Substitutions in a helical minibinder modelled against a bacterial DUF1805 protein

A lone tyrosine, carried on a loop, marked the site on the target, a bacterial DUF1805 domain-containing protein. The site also took in strand leucines, an isoleucine and a short helix, bordered by charged residues.

Target sequence: MNWDGLEQHRIDLKLPLLLIRGSRGVLACGYLAVATFDKTGEAAAIVTGVRSFDDMLVAKVTAVSTSGAAAGLQVGMTGAEVLDVIR

Starting 66-residue binder: KSKKTIKLFMKYTKIEIGILEDELNDLEDSDDGDDDEIKKLKEKLKKLEALLKKLIKEEEELEESQ

Here is the predicted structure of the unmutated complex.
């Protein structure tokens, strides 16, 4: 996996908080609500059931923010596909 | 862990808390408010507030180490 242009953000709790930030948007774990990204105006996709950045790559998107949909993010994409859009 | 990462998750956690507080206020002001939904929102707010406190503590510990 090529991580160029992507920021990996992780905080270890009982379950890890995970977020990958690109220049055009965010891929976030289910700890974060898509409504939050509608408030910030950010393009975002949410994946659930993930415990690592590798899990995020293969997980399927369950929700997208309004700006995310406008940028081409879709429910059912894999995290890897999202990263290609938000890089 | 880094200051940037902690601050980023604090920012989003605070925004979600605000969203849920507004939703809870709307439900509690409504005659049609669902008691089960109100209870679920209160429980979620409690978990997010605990998360925010933990993030604040981790930020303070990081600043003390610099």
């Amino acid at each position: 996996m090529n991580w160029d242009g992507l920021e990996q953000h992780r905080i270890d709790l009982k379950l890890p908080l995970l977020l990958i930030r690109g220049s055009r948007g965010v891929l976030a774990c289910g700890y974060l609500a898509v409504a939050t990204f509608d408030k910030t105006g950010e393009a975002a996709a949410i994946v659930t059931g993930v415990r690592s950045f590798d899990d995020m790559l293969v997980a399927k998107v369950t929700a997208v923010s309004t700006s995310g949909a406008a940028a081409g993010l879709q429910v059912g994409m894999t995290g890897a596909e999202v990263l290609d859009v938000i890089r | 862990k880094s200051k940037k990462t902690i601050k980023l998750f604090m920012k989003y956690t605070k925004i979600e808390i605000g969203i849920l507080e507004d939703e809870l206020n709307d439900l509690e002001d409504s005659d049609d408010g669902d008691d089960d939904e109100i209870k679920k929102l209160k429980e979620k707010l409690k978990k997010l507030e605990a998360l925010l406190k933990k993030l604040i503590k981790e930020e303070e510990e990081l600043e003390e180490s610099q």

All structures and outcomes below were computed, and none was confirmed by experiment.

In the starting model, the binder's first helix laid F9 on the target's strands and Y12 between strand and helix, while its second helix reached target L13, L17 and Y31. Each step made substitutions in the running best binder and was compared with it, and these were carried forward only where stated.

Step 1 combined I6→V, Y12→W and E58→D and was predicted to be tolerated, with little net change. The tryptophan kept the tyrosine's packing and its hydrogen bond to target E42, and also reached target V26, suggesting room for a larger ring. The shorter V6 only grazed target I11, and position 58 still lacked a steady contact.

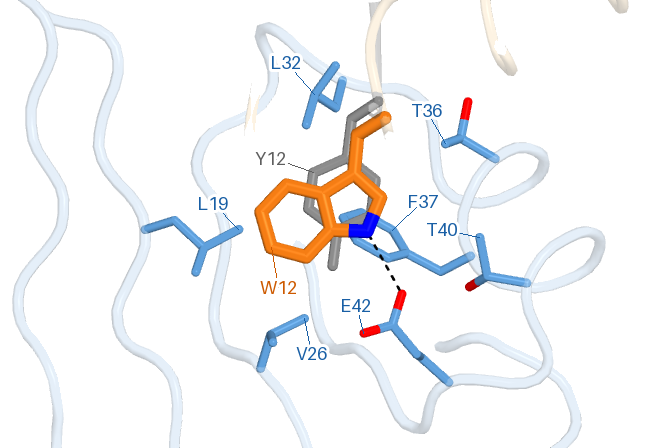
Y12→W near target V26, F37 and E42, with the old side chain gray, the new one orange and target residues blue. Throughout, dashed lines are the polar contacts of just the one model drawn; the discussion ignores those that don't recur across predictions.

In step 2, L8→K and E16→N were predicted to be damaging. Position 8 lost its packing on target L19 and brought a positive charge near target R21, a plausible source of repulsion. N16 only brushed target A33, against which the glutamate had rested.

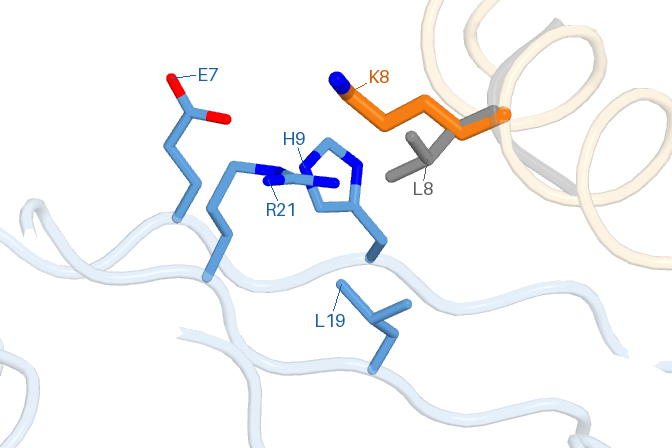
L8→K beside target H9, L19 and R21.

Step 3 paired Y12→F with I15→N, and the predicted effect was severely damaging. Phenylalanine preserved the ring's packing but, lacking a hydroxyl, lost the hydrogen bond to target E42. N15 kept target K39 but left target T36, and binder F9 lost target L32. Either substitution could have been responsible.

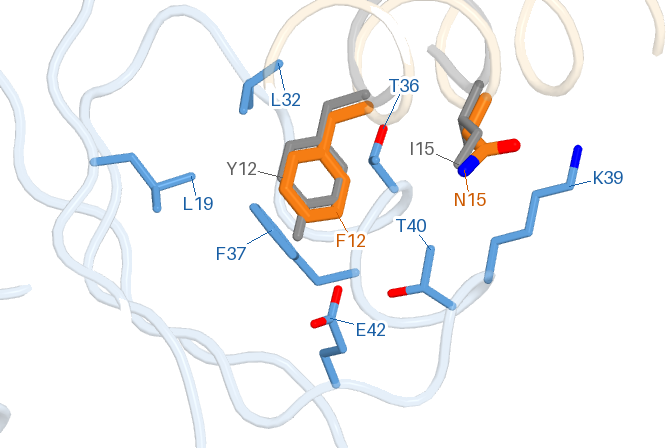
Y12→F and I15→N with target T36, K39 and E42.

Step 4, comprising K4→A, F9→L and L55→K, was predicted to be damaging. Alanine removed the salt bridge to target E7. Binder F9 had spanned target H9, I11, L17, L18, L19 and L32, whereas the smaller leucine reached only I11, L17 and L19. New contacts, including binder K55 against target I11, apparently did not compensate.

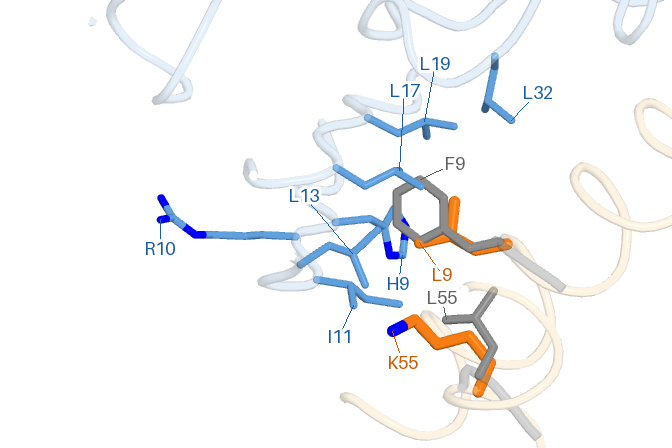
F9→L and L55→K with target I11, L17 and L19.

The substitutions of step 5, K4→Q, F9→R and I19→E, were predicted to be highly damaging. The binder could not be placed reliably, so no new contacts could be read. Putting arginine on the target's nonpolar strand patch was a likely cause, although the charge that paired with target E7 and the isoleucine against target A35 were also gone.

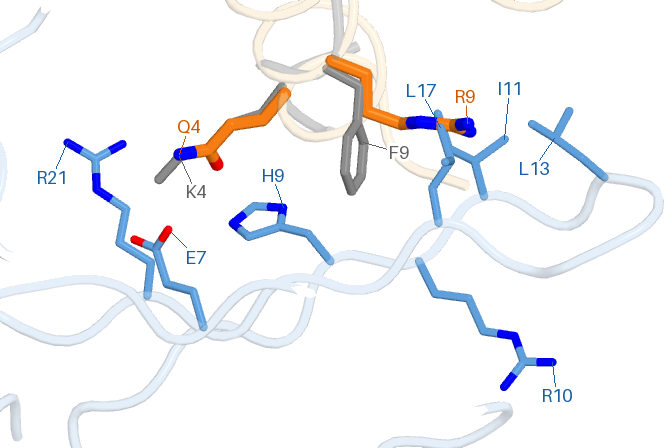
F9→R and K4→Q, laid onto the earlier design's pose, near target E7, I11 and L17.

For step 6, T5→P, I6→V and F9→N, the prediction was severely damaging, and no dependable binding geometry emerged. Asparagine probably covered the target's leucines poorly. Proline also removed the threonine that had hydrogen-bonded to target H9 and may have disturbed the first helix.

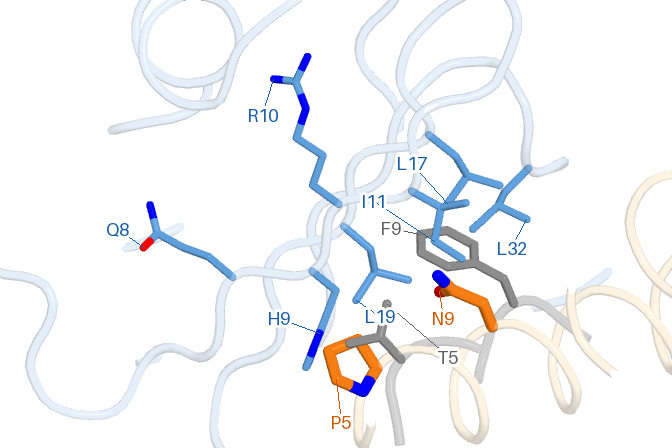
F9→N and T5→P with target H9, I11 and L19.

Step 7 introduced Y12→K and L51→F, which were predicted to be strongly damaging and left the binder's position uncertain. Lysine was presumably a poor replacement for a ring lying against target L19, L32 and F37, though added bulk at binder position 51, beside target L17 and Y31, may have contributed.

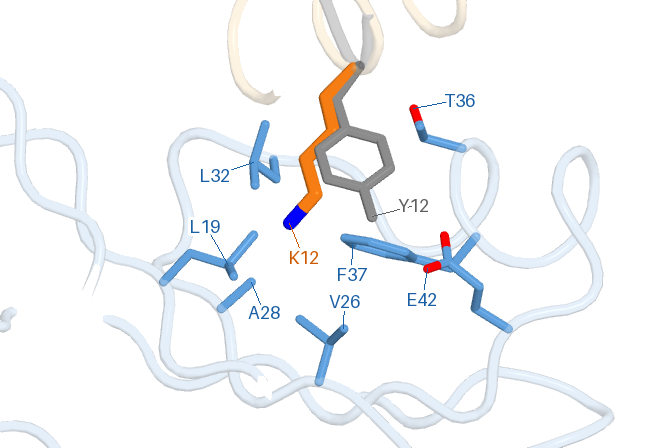
Y12→K, laid onto the earlier design's pose, among target L19, L32, F37 and E42.

In step 8, K44→R and E58→L were predicted to be strongly advantageous. Neither original residue had a steady target contact. R44 hydrogen-bonded to the backbone of target Y31, a role suited to arginine's reach and multiple donors, while L58 lightly touched target I11 and L13, replacing a charge near nonpolar side chains. Both were carried forward in the new running best, whose model also showed binder Y12 hydrogen-bonding to target R21.

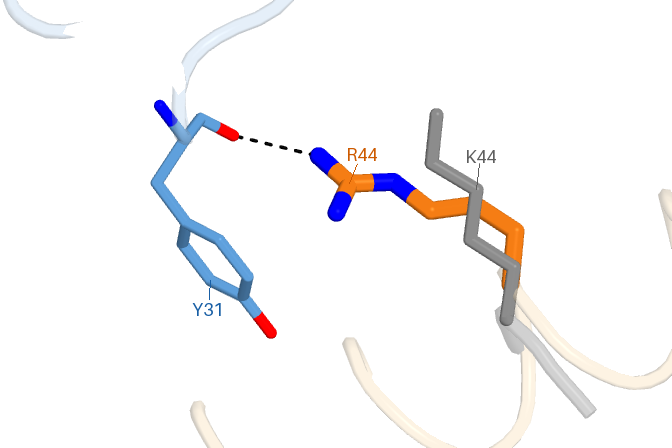
K44→R beside target Y31.

Step 9 brought together K4→Y, Y12→A and L51→M, with a severely damaging predicted result. No reliable arrangement of the complex was found. Alanine could supply neither the tyrosine's packing nor its hydrogen bonds, and removing the lysine that paired with target E7 may have added to the cost.

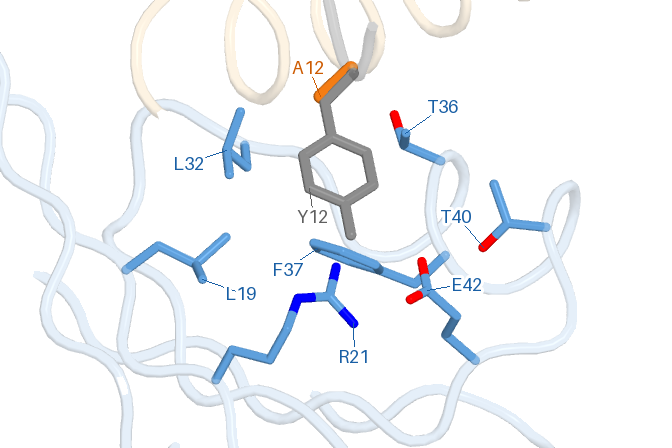
Y12→A with target L19, R21, F37 and E42.

E16→L and R44→L, in step 10, were predicted to be highly damaging. L16 rested on target A33 as the glutamate had, but L44 lost the hydrogen bond to the backbone of target Y31. This pointed to the arginine's importance without isolating it.

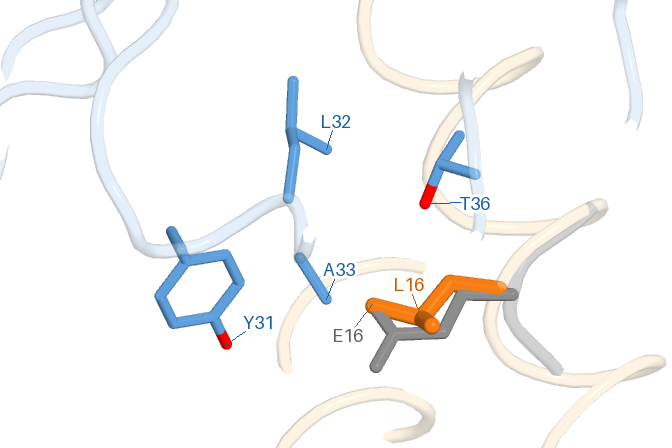
E16→L near target Y31, A33 and T36.

Step 11, F9→E with I19→L, was predicted to be strongly damaging. Glutamate retained only target I11 and L17, and binder L8 lost target L19. Placing a carboxylate on this nonpolar surface probably outweighed the added contacts, which joined binder position 19 to target K39 and binder L51 to target L13.

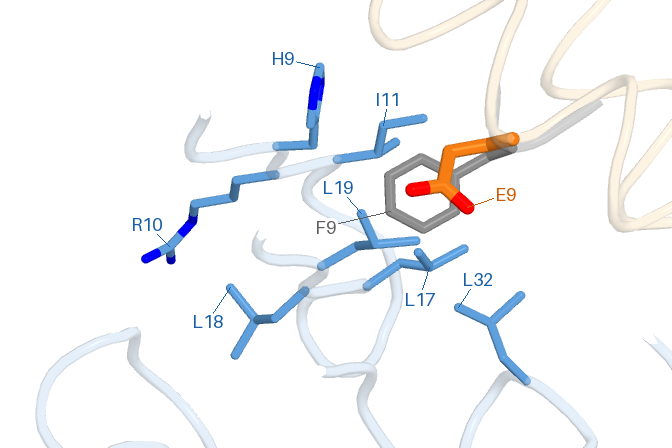
F9→E among target I11, L17, L19 and L32.

In step 12, the predicted effect of T5→H and F9→M was severely damaging. H5 kept the hydrogen bond to target H9 but left target I11, and M9 reached only target I11 and L19. Binder Y12 also lost its bond to target R21. As with leucine, nonpolar character alone seemed unable to replace the broad ring at position 9.

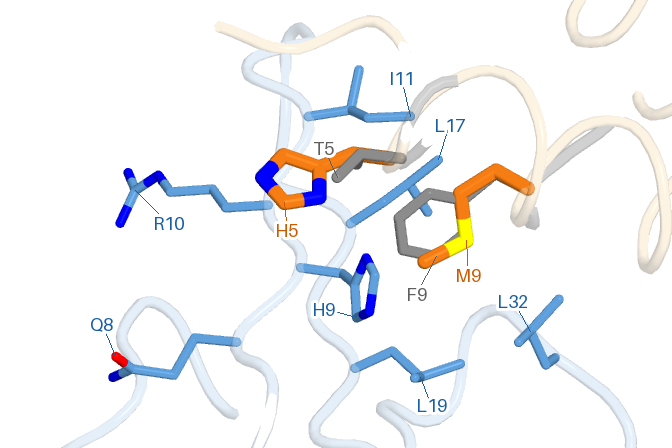
F9→M and T5→H with target H9, I11 and L19.

Step 13 made E37→K and E64→A, which were predicted to be tolerated without benefit. Neither position engaged the target steadily before or after, which probably explained why the shift in charge mattered little.

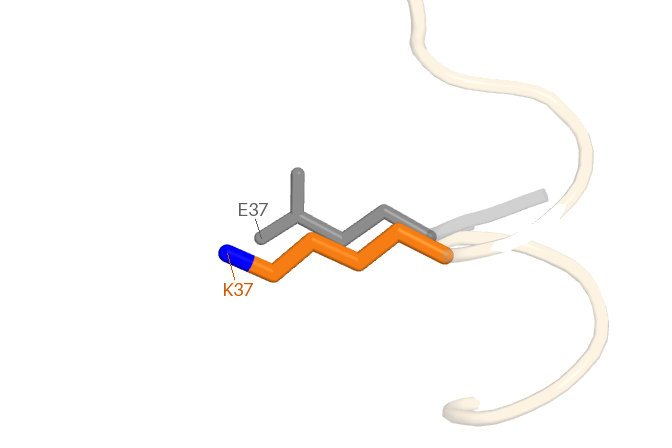
E37→K, with no target residue close enough to be drawn.

Y12→F, I15→M and I19→T formed step 14 and were predicted to be highly damaging. F12 lost the hydrogen bonds to target R21 and E42, and both it and M15 lost target T36. T19 exchanged packing on target A35 for a hydrogen bond to target K39, and binder L8 and F9 each lost some packing. Both F12 variants thus fared poorly, suggesting a need for the bond to E42, although both also replaced I15.

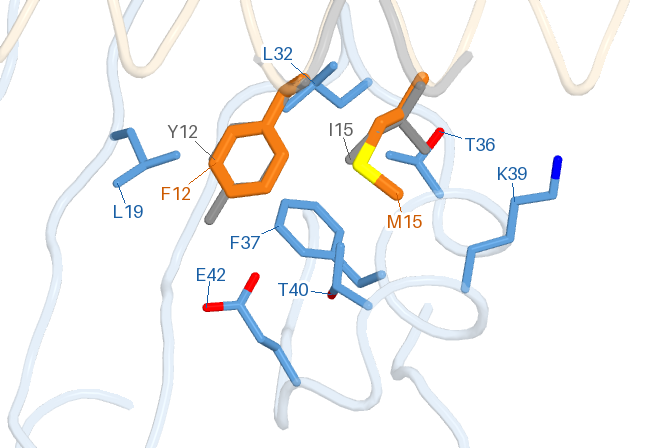
Y12→F and I15→M with target T36, K39, T40 and E42.

Step 15 combined K1→P, G33→Y and K40→R and was predicted to be advantageous. The proline ring settled against target I11, where the lysine had made no steady contact, while positions 33 and 40 stayed off the interface. The added nonpolar contact may explain the gain, which came despite the loss of the bond from binder Y12 to target R21. All three substitutions entered the running best.

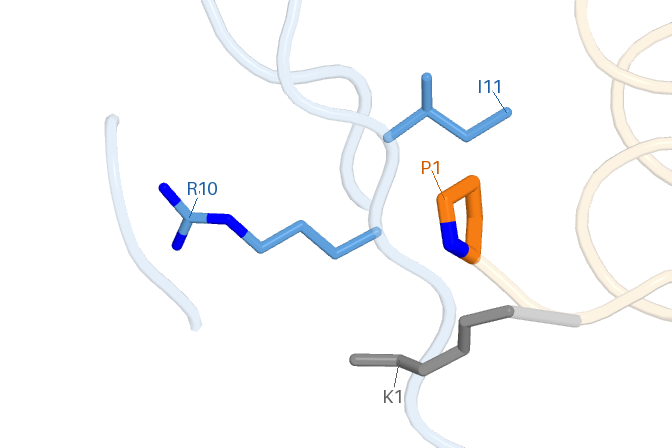
K1→P beside target R10 and I11.

In step 16, K3→L, K54→E and I56→E were predicted to be tolerated, leaving the design about level. Binder K54 had by then lost its initial contact with target L13, and E54 only skimmed that residue. Positions 3 and 56 remained without steady partners.

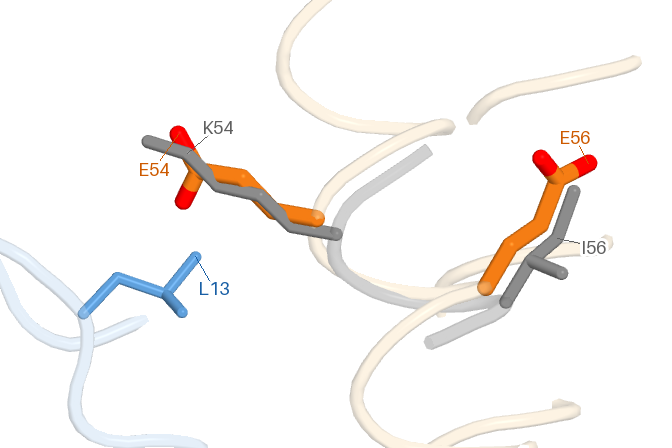
K54→E and I56→E with target L13.

The prediction for step 17, E23→D, D29→H and K54→E, was essentially neutral. E54 again grazed target L13 and the other two positions stayed clear of the target, consistent with peripheral roles.

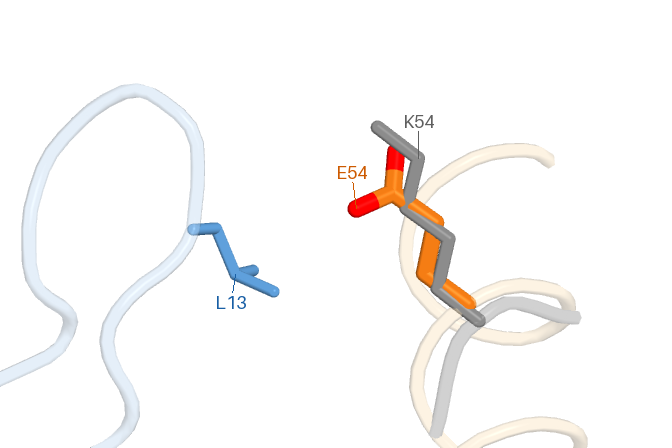
K54→E near target L13.

Step 18 paired K11→H with K47→F and was predicted to be tolerated, with no clear gain. H11 removed a like charge near target R21, and F47 lay against target Y31, which the lysine had scarcely reached. However, binder L51 lost target L17 and Y31, and binder E16 lost target A33, so gains and losses may have cancelled.

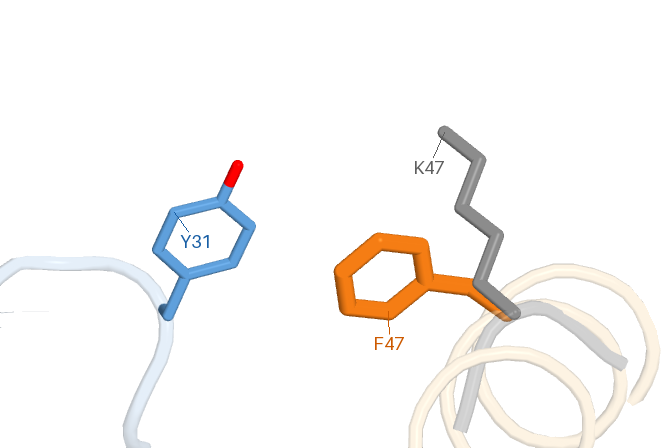
K47→F beside target Y31.

The best design overall came from step 15. It carried K1→P, G33→Y, K40→R, K44→R and E58→L and was predicted to be far better than the start.

Final sequence: PSKKTIKLFMKYTKIEIGILEDELNDLEDSDDYDDDEIKRLKERLKKLEALLKKLIKLEEELEESQ

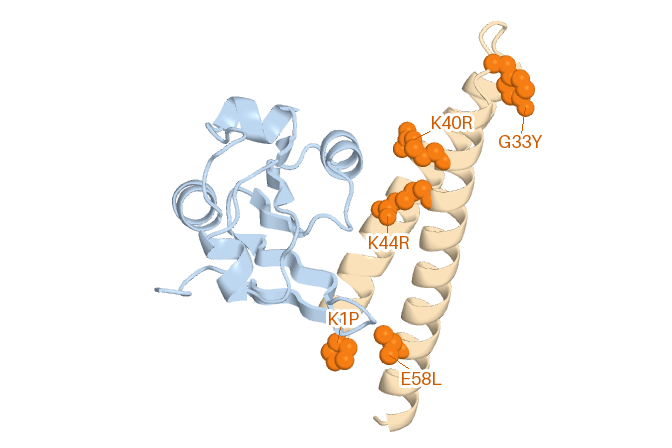
The final complex, with the target pale blue, the binder pale orange and side chains that differ from the start as orange spheres.

Because substitutions always came in groups, the role of each position remained an inference. The predictions favored two aromatic anchors on the binder's first helix: phenylalanine at position 9, spread across target I11, L17, L19 and L32, and tyrosine or tryptophan at position 12, packing against target F37 while donating a hydrogen bond to target E42. Around these, they favored keeping binder K4 against target E7, T5 against target H9, and nonpolar L8 and I15 against target L19 and T36, respectively. Gains accompanied additions at the rim, with arginine at 44 reaching the backbone of target Y31 and nonpolar residues at 1 and 58 near target I11. The predictions disfavored variants with nonaromatic residues at 9 or 12, a ring without a hydrogen-bond donor at 12, leucine at 44, or lysine at 8 beside target R21.